# Design review: a nanobody against a DUF1905 domain-containing protein

The target is a DUF1905 domain-containing protein from the Terrabacteria group: MLFQATVEATGKTTTGIPVPEEIVTGLGAGKRPPVRVTLNGYTYRTTLGVMGGRTLISVSAAIRQAASVAAGDQLPVTIELDTEPRERA

The starting nanobody, numbered sequentially along its chain: EVQLVESGGGLVQPGGSLRLSCAASGVTSSPITMGWFRQAPGKGREFVATHLRTNSGDRTNYADSVKGRFTISRDNAGNSVYLQMNSLRAEDTAVYYCLFLGLDPVVPYRAYQYWGQGTQVTVSS

Predicted complex (target, then binder):
């Protein structure tokens, strides 16, 4: 699924991308599904979170560097359900 | 109605250079993102490069396999994108696809995605 959003500061060193309710409903897997996200050509795996009643994609500093994006950027975001097992940390 | 036309592909020797071009037509606004993907025989489509236009400036990103060799750029109008490919290698052989990502001017959070037809790049002795 493709949508547009802005990278938001969520703390001093952290950022997130709000996911519109239409997109969350379209994924059909509740509020905290595992997903694959593509930002500016860079694809990574994460789990959707909820913060202040909004569904957010976490975008760490490492991900911002890899994708060459920053807080305040408005960009297209691709999101899909992640059905593959994850390697444990 | 949106059309992407790639050009500039061809046959080149290892170490050579090519410049790919992609022009967007039928658009209602300048694309926020234009970029290049490629597909080698028997492989999936691979990210190559993107050019993201933001309010604070332009941002580019490259696949690790092409960093330092490929350069993406846009014309001043923002409807054409280019890929300068230097120091070409046999593993760069692929069909190269132009990508356009635009934002819906009416519906918030909606975006558009379009692909070109592809242009063949062959790196061979």

All structures and binding outcomes here are computed predictions, not measurements.

## Trial 1: L103E + R110K

In the binder's CDR3, Leu103 rests against target Gln4 and Gln74, and the Arg110 backbone hydrogen-bonds to Gln4. These mutations likely make a far looser binder than the starting design. No reliable complex emerges, but placing a charge at a packed position may be costly.

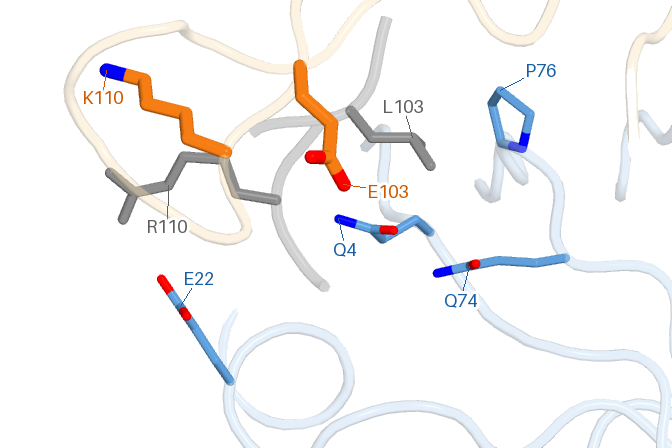
L103E + R110K overlaid on the earlier pose near target Gln4 and Gln74, with old side chains gray, new ones orange and target residues blue. Here and below, any dashes link polar atoms that lie close in one sampled model; the text follows the consensus of the predictions, so the two can differ.

## Trial 2: T33N + V107N + Q113E

Binder Thr33 (CDR1) grazes target Pro76, while CDR3's Val107 and Gln113 graze target Gln4 and Leu2, respectively. With these mutations introduced, predicted affinity rises, and the variant becomes the current lead.

Asn33 meets Pro76 and hydrogen-bonds to target Asn40, and the Asn107 backbone bonds to Gln4. Glu113 stays peripheral, and binder Tyr109 loses its packing against target Glu22. The added hydrogen bonds plausibly explain the gain, though no mutation is isolated.

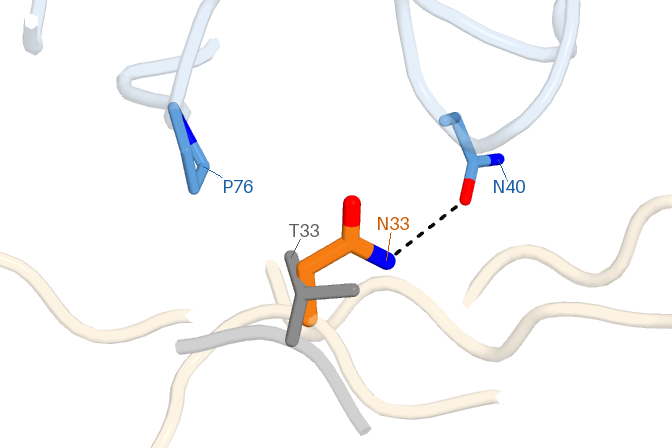
T33N beside target Asn40 and Pro76.

## Trial 3: R59P + L101G + Y112L

Binder Arg59 (CDR2) touches target Ser68 and forms a salt bridge with Asp73. Binder Leu101 lies against target Pro76, and Tyr112 brushes target Leu2. Binding is expected to decrease sharply relative to the current lead. The docking is uncertain, but proline cannot keep the salt bridge, and glycine offers no side chain for packing.

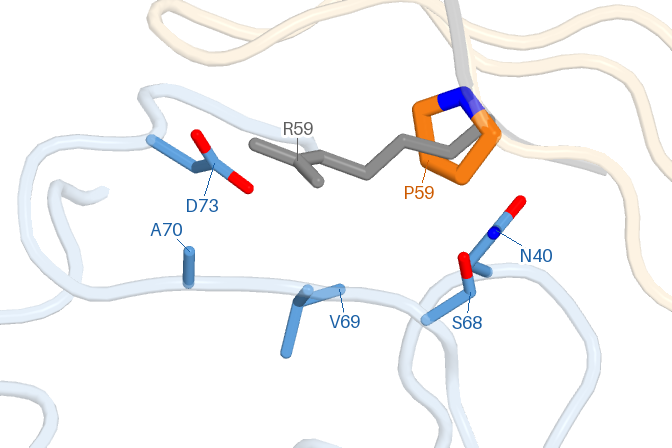
R59P overlaid on the earlier pose near target Ser68 and Asp73.

## Trial 4: L52Y + D104E + A111L

Binder Leu52 (CDR2) sits against target Asn40 and Leu75. In CDR3, the Asp104 backbone bonds to target Gln4, and Ala111 meets target Leu2 and Phe3. The combination greatly hinders predicted binding. No dependable arrangement is found; since all three side chains grow, crowding is a reasonable guess.

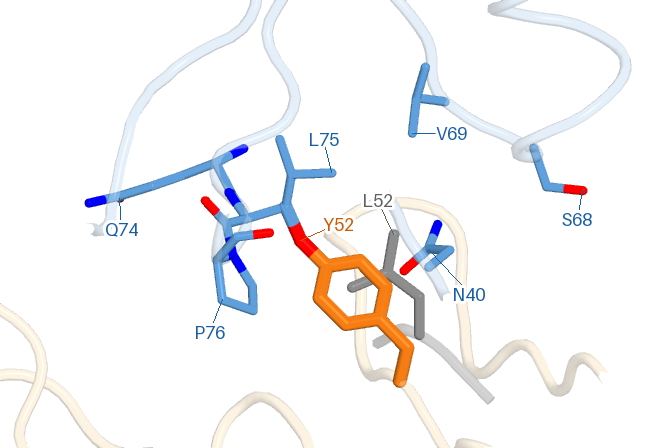
L52Y near target Asn40 and Leu75.

## Trial 5: L52Y + E113D

Binder Leu52 contacts target Asn40 and Leu75, while Glu113 only skims target Leu2. When this pair enters the current lead, modelled binding declines steeply, leaving no trustworthy complex. A second loss with Tyr52 suggests its ring is too bulky, although Asp113 may contribute.

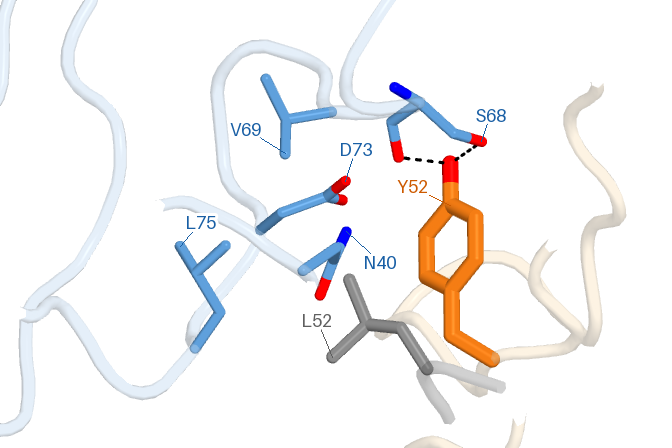
L52Y amid target Asn40, Asp73 and Leu75.

## Trial 6: I32V + L101Q

Binder Ile32 (CDR1) and Leu101 (CDR3) both lean on target Pro76. The pair likely makes the binder neither tighter nor looser, so the current lead stays. Gln101 keeps the contact, the shorter Val32 only grazes it, and binder Arg59 loses its packing with target Ser68. Glutamine's methylenes can apparently stand in for leucine.

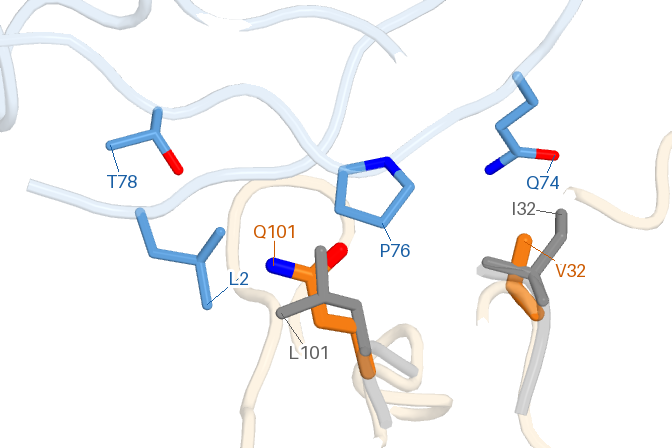
I32V + L101Q around target Gln74 and Pro76.

## Trial 7: L101V + E113Q

Binder Leu101 touches target Pro76, and Glu113 lies at the edge of target Leu2. With these mutations, predicted affinity falls. Val101 retains Pro76, Gln113 settles against Leu2, and binder Pro108 gains a backbone bond to target Gln4. However, binder Asn33 loses its bond to target Asn40, and Leu103 pulls away from target Gln74 and Pro76. Those losses seem to outweigh the gains.

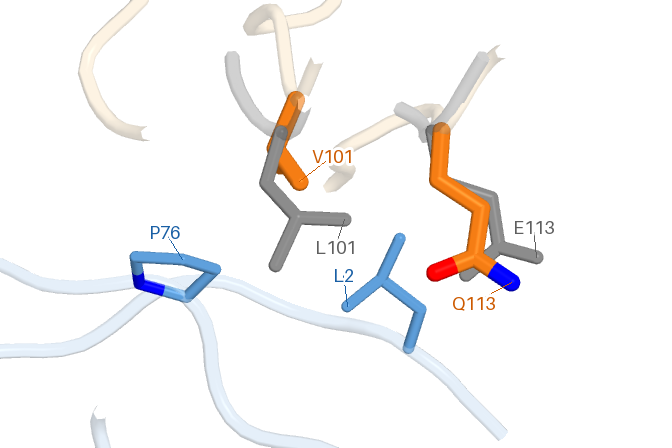
L101V + E113Q beside target Leu2 and Pro76.

## Trial 8: D104S + E113D

Binder Asp104 bonds through its backbone to target Gln4, and Glu113 lightly touches target Leu2. Binding is expected to drop far below that of the current lead. The variant cannot be placed reliably, and these modest contacts do not explain why.

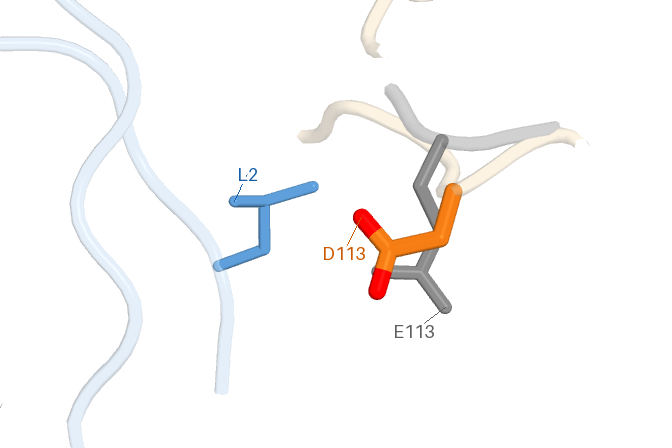
E113D overlaid on the earlier pose near target Leu2.

## Trial 9: L52I + L101Q

Binder Leu52 meets target Asn40 and Leu75, and Leu101 meets target Pro76. This pair helps predicted binding and is carried into the current lead.

Ile52 keeps only Asn40, and Gln101 keeps Pro76. Binder Asn33 shifts its packing from Pro76 to Asn40, binder Thr50 gives up its hydrogen bonds to Asn40, and Arg59 gains one to the target's Ser68 backbone. Since L101Q is neutral alongside I32V, isoleucine's branching may be what reseats CDR2, though it is not tested alone.

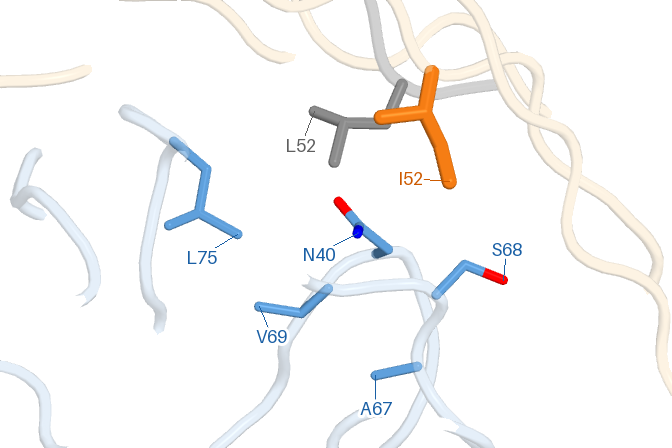
L52I near target Asn40, Ser68 and Leu75.

## Trial 10: I52Q + R59L + G102R

Binder Ile52 touches target Asn40, Arg59 holds target Ser68 and Asp73, and Gly102 skims target Pro76. When these mutations are introduced, computed binding declines severely. The geometry is unresolved, but as in trial 3, removal of the salt bridge is a plausible cause.

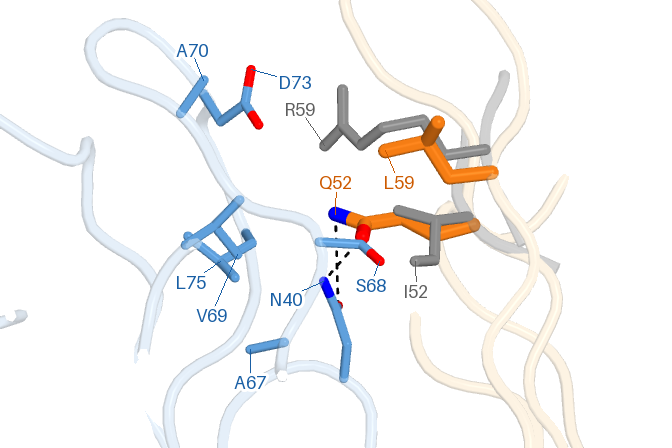
I52Q + R59L near target Asn40, Ser68 and Asp73.

## Trial 11: T50S + R110H + E113R

Binder Thr50 abuts target Asn40, the Arg110 backbone bonds to target Gln4, and Glu113 now rests on target Leu2. The set likely makes a much looser binder. Without a credible complex, the lost methyl at 50 and the altered CDR3 charges are only candidate causes.

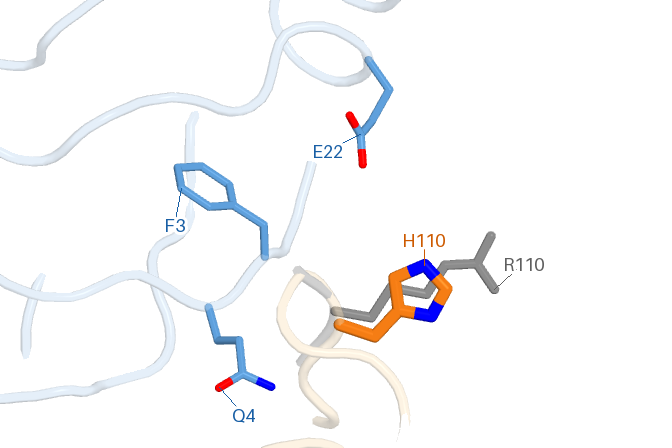
R110H near target Phe3, Gln4 and Glu22.

## Trial 12: I32V + D104S

Binder Ile32 contacts target Pro76, and the Asp104 backbone bonds to target Gln4. With both mutations, predicted affinity rises, and this becomes the current lead. Val32 and Ser104 preserve those contacts, while binder Asn33 loses packing against target Asn40 but keeps its hydrogen bond. The contacts do not explain the gain. The result does shift suspicion in trial 8 toward E113D, albeit on a different background.

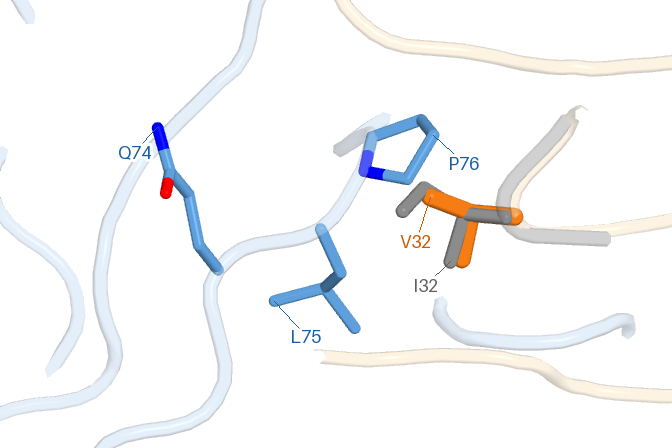
I32V beside target Gln74, Leu75 and Pro76.

## Trial 13: I52M + S56A + L103S

Binder Ile52 touches target Asn40, Ser56 hydrogen-bonds to target Asp73, and Leu103 spans target Gln4, Gln74, Leu75 and Pro76. Binding is expected to decrease greatly.

Ser103 retains only Gln4, and Ala56 cannot make serine's bond. Met52 reaches Leu75 and binder Thr50 bonds to Asn40 again, but binder Asn33, Thr54 and Asn55 lose bonds to target Asn40, Asp73 and Gln74, respectively. Lost packing and a thinner polar network probably both matter.

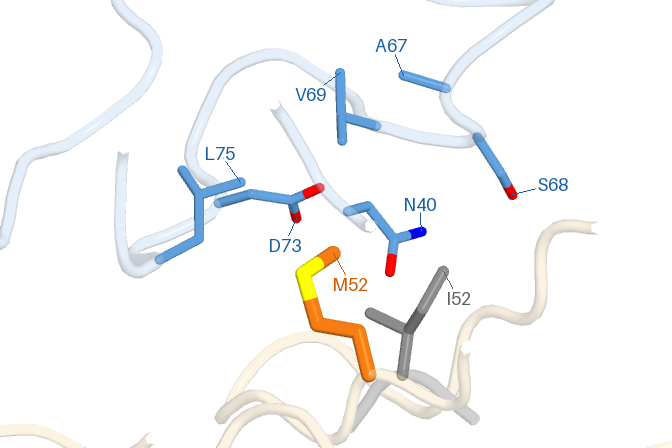
I52M near target Asn40, Asp73 and Leu75.

## Trial 14: I52R + Y112L

Binder Ile52 lies against target Asn40, and Tyr112 brushes target Leu2. This pair strongly hinders predicted binding. No convincing complex forms in the model; a long, charged arginine may fit poorly at 52, though Y112L also features in trial 3's loss.

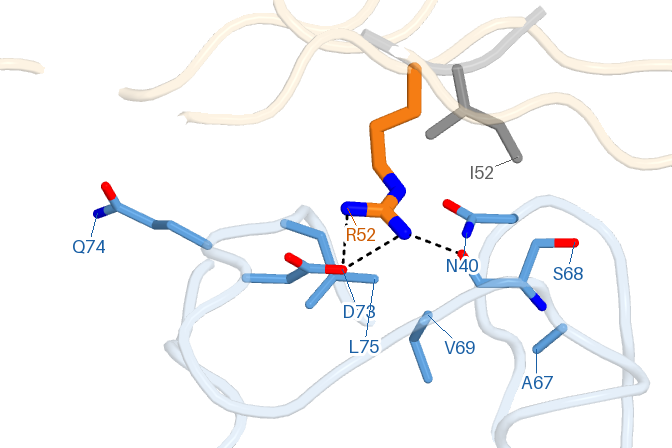
I52R amid target Asn40, Ser68 and Leu75.

## Trial 15: N55H + G102Y

Binder Asn55 hydrogen-bonds to the backbone of target Gly72 and Gln74, and Gly102 grazes target Pro76. When these mutations are introduced, modelled binding holds steady, and the current lead stays. Neither new residue makes a lasting contact. Binder Thr54 and Ser56 lose their bonds to target Asp73, while Asn61 gains contact with target Ser68. The bonds at this CDR2 tip appear dispensable.

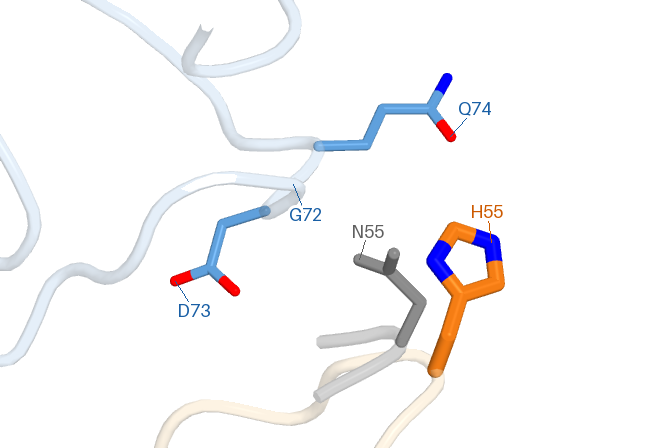
N55H beside target Gly72, Asp73 and Gln74.

## Trial 16: I52L + Y109N

Binder Ile52 meets target Asn40, while Tyr109 pairs backbone to backbone with target Gln4 and leans on Pro20. The pair likely makes the binder far looser.

Asn109 keeps both contacts. Leu52 regains target Leu75 and binder Thr50 bonds to Asn40, but binder Asn33, Thr54 and Asn55 lose hydrogen bonds. The resemblance to trial 13 suggests that position 52 influences the surrounding network, although losing the aromatic ring may also hurt.

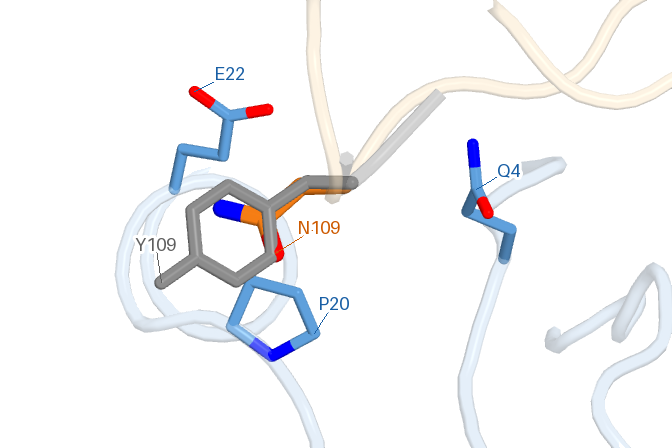
Y109N near target Gln4, Pro20 and Glu22.

## Trial 17: S56I + S104Y

Binder Ser56 hydrogen-bonds to target Asp73, and the Ser104 backbone to target Gln4. Binding is expected to stay level, so the current lead is retained. Ile56 trades its bond for packing against target Gly72 and Asp73. Tyr104 keeps its bond, presumably because that uses only the main chain.

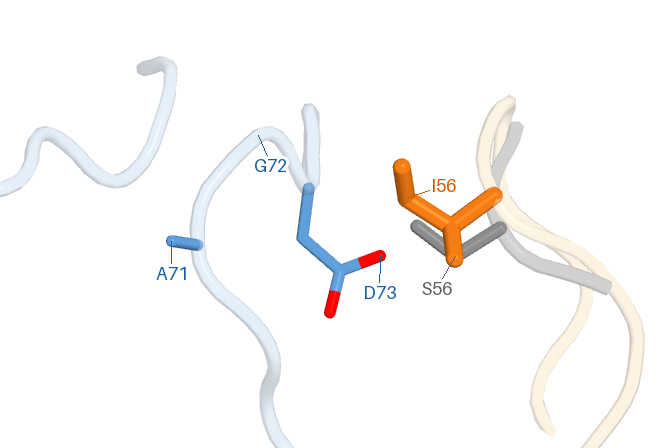
S56I beside target Ala71, Gly72 and Asp73.

## The final design and what the target wants

The best design comes from trial 12 and carries I32V + T33N + L52I + L101Q + D104S + V107N + Q113E: EVQLVESGGGLVQPGGSLRLSCAASGVTSSPVNMGWFRQAPGKGREFVATHIRTNSGDRTNYADSVKGRFTISRDNAGNSVYLQMNSLRAEDTAVYYCLFQGLSPVNPYRAYEYWGQGTQVTVSS

It is predicted to bind far better than the start, with moderate confidence in the modelled interface.

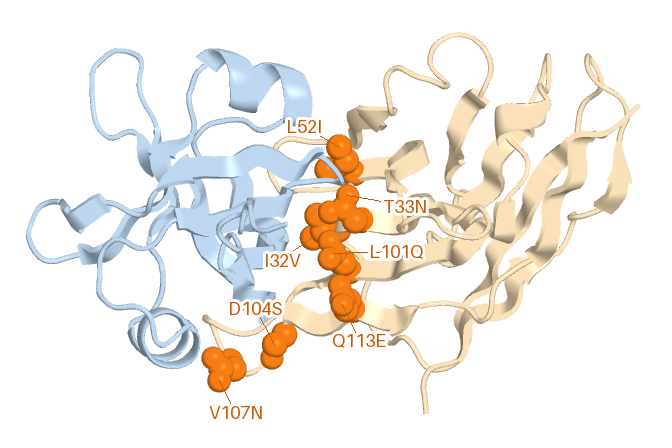
The final complex, with the target pale blue, the binder pale orange and side chains that differ from the start as orange spheres.

Around target Asn40, the predictions favor a hydrogen-bonding amide at binder position 33 and a compact, branched isoleucine at 52. They also favor Arg59, which pairs with target Asp73 and bonds to Ser68. Target Pro76 is best covered by binder Val32, Gln101 and a hydrophobic Leu103. The CDR3 backbone at 104, 107, 109 and 110 engages target Gln4, with a small Ala111 against target Leu2 and Phe3 and Glu113 beside Leu2.

Binder positions 55, 56, 102 and 104 accept some substitutions. The predictions disfavor variants with bulky, long or polar residues at 52, those that remove Arg59, Leu103 or Tyr109, and those that alter positions 110 to 113 from the final sequence. Every trial combines mutations, so these preferences for individual positions remain inferences.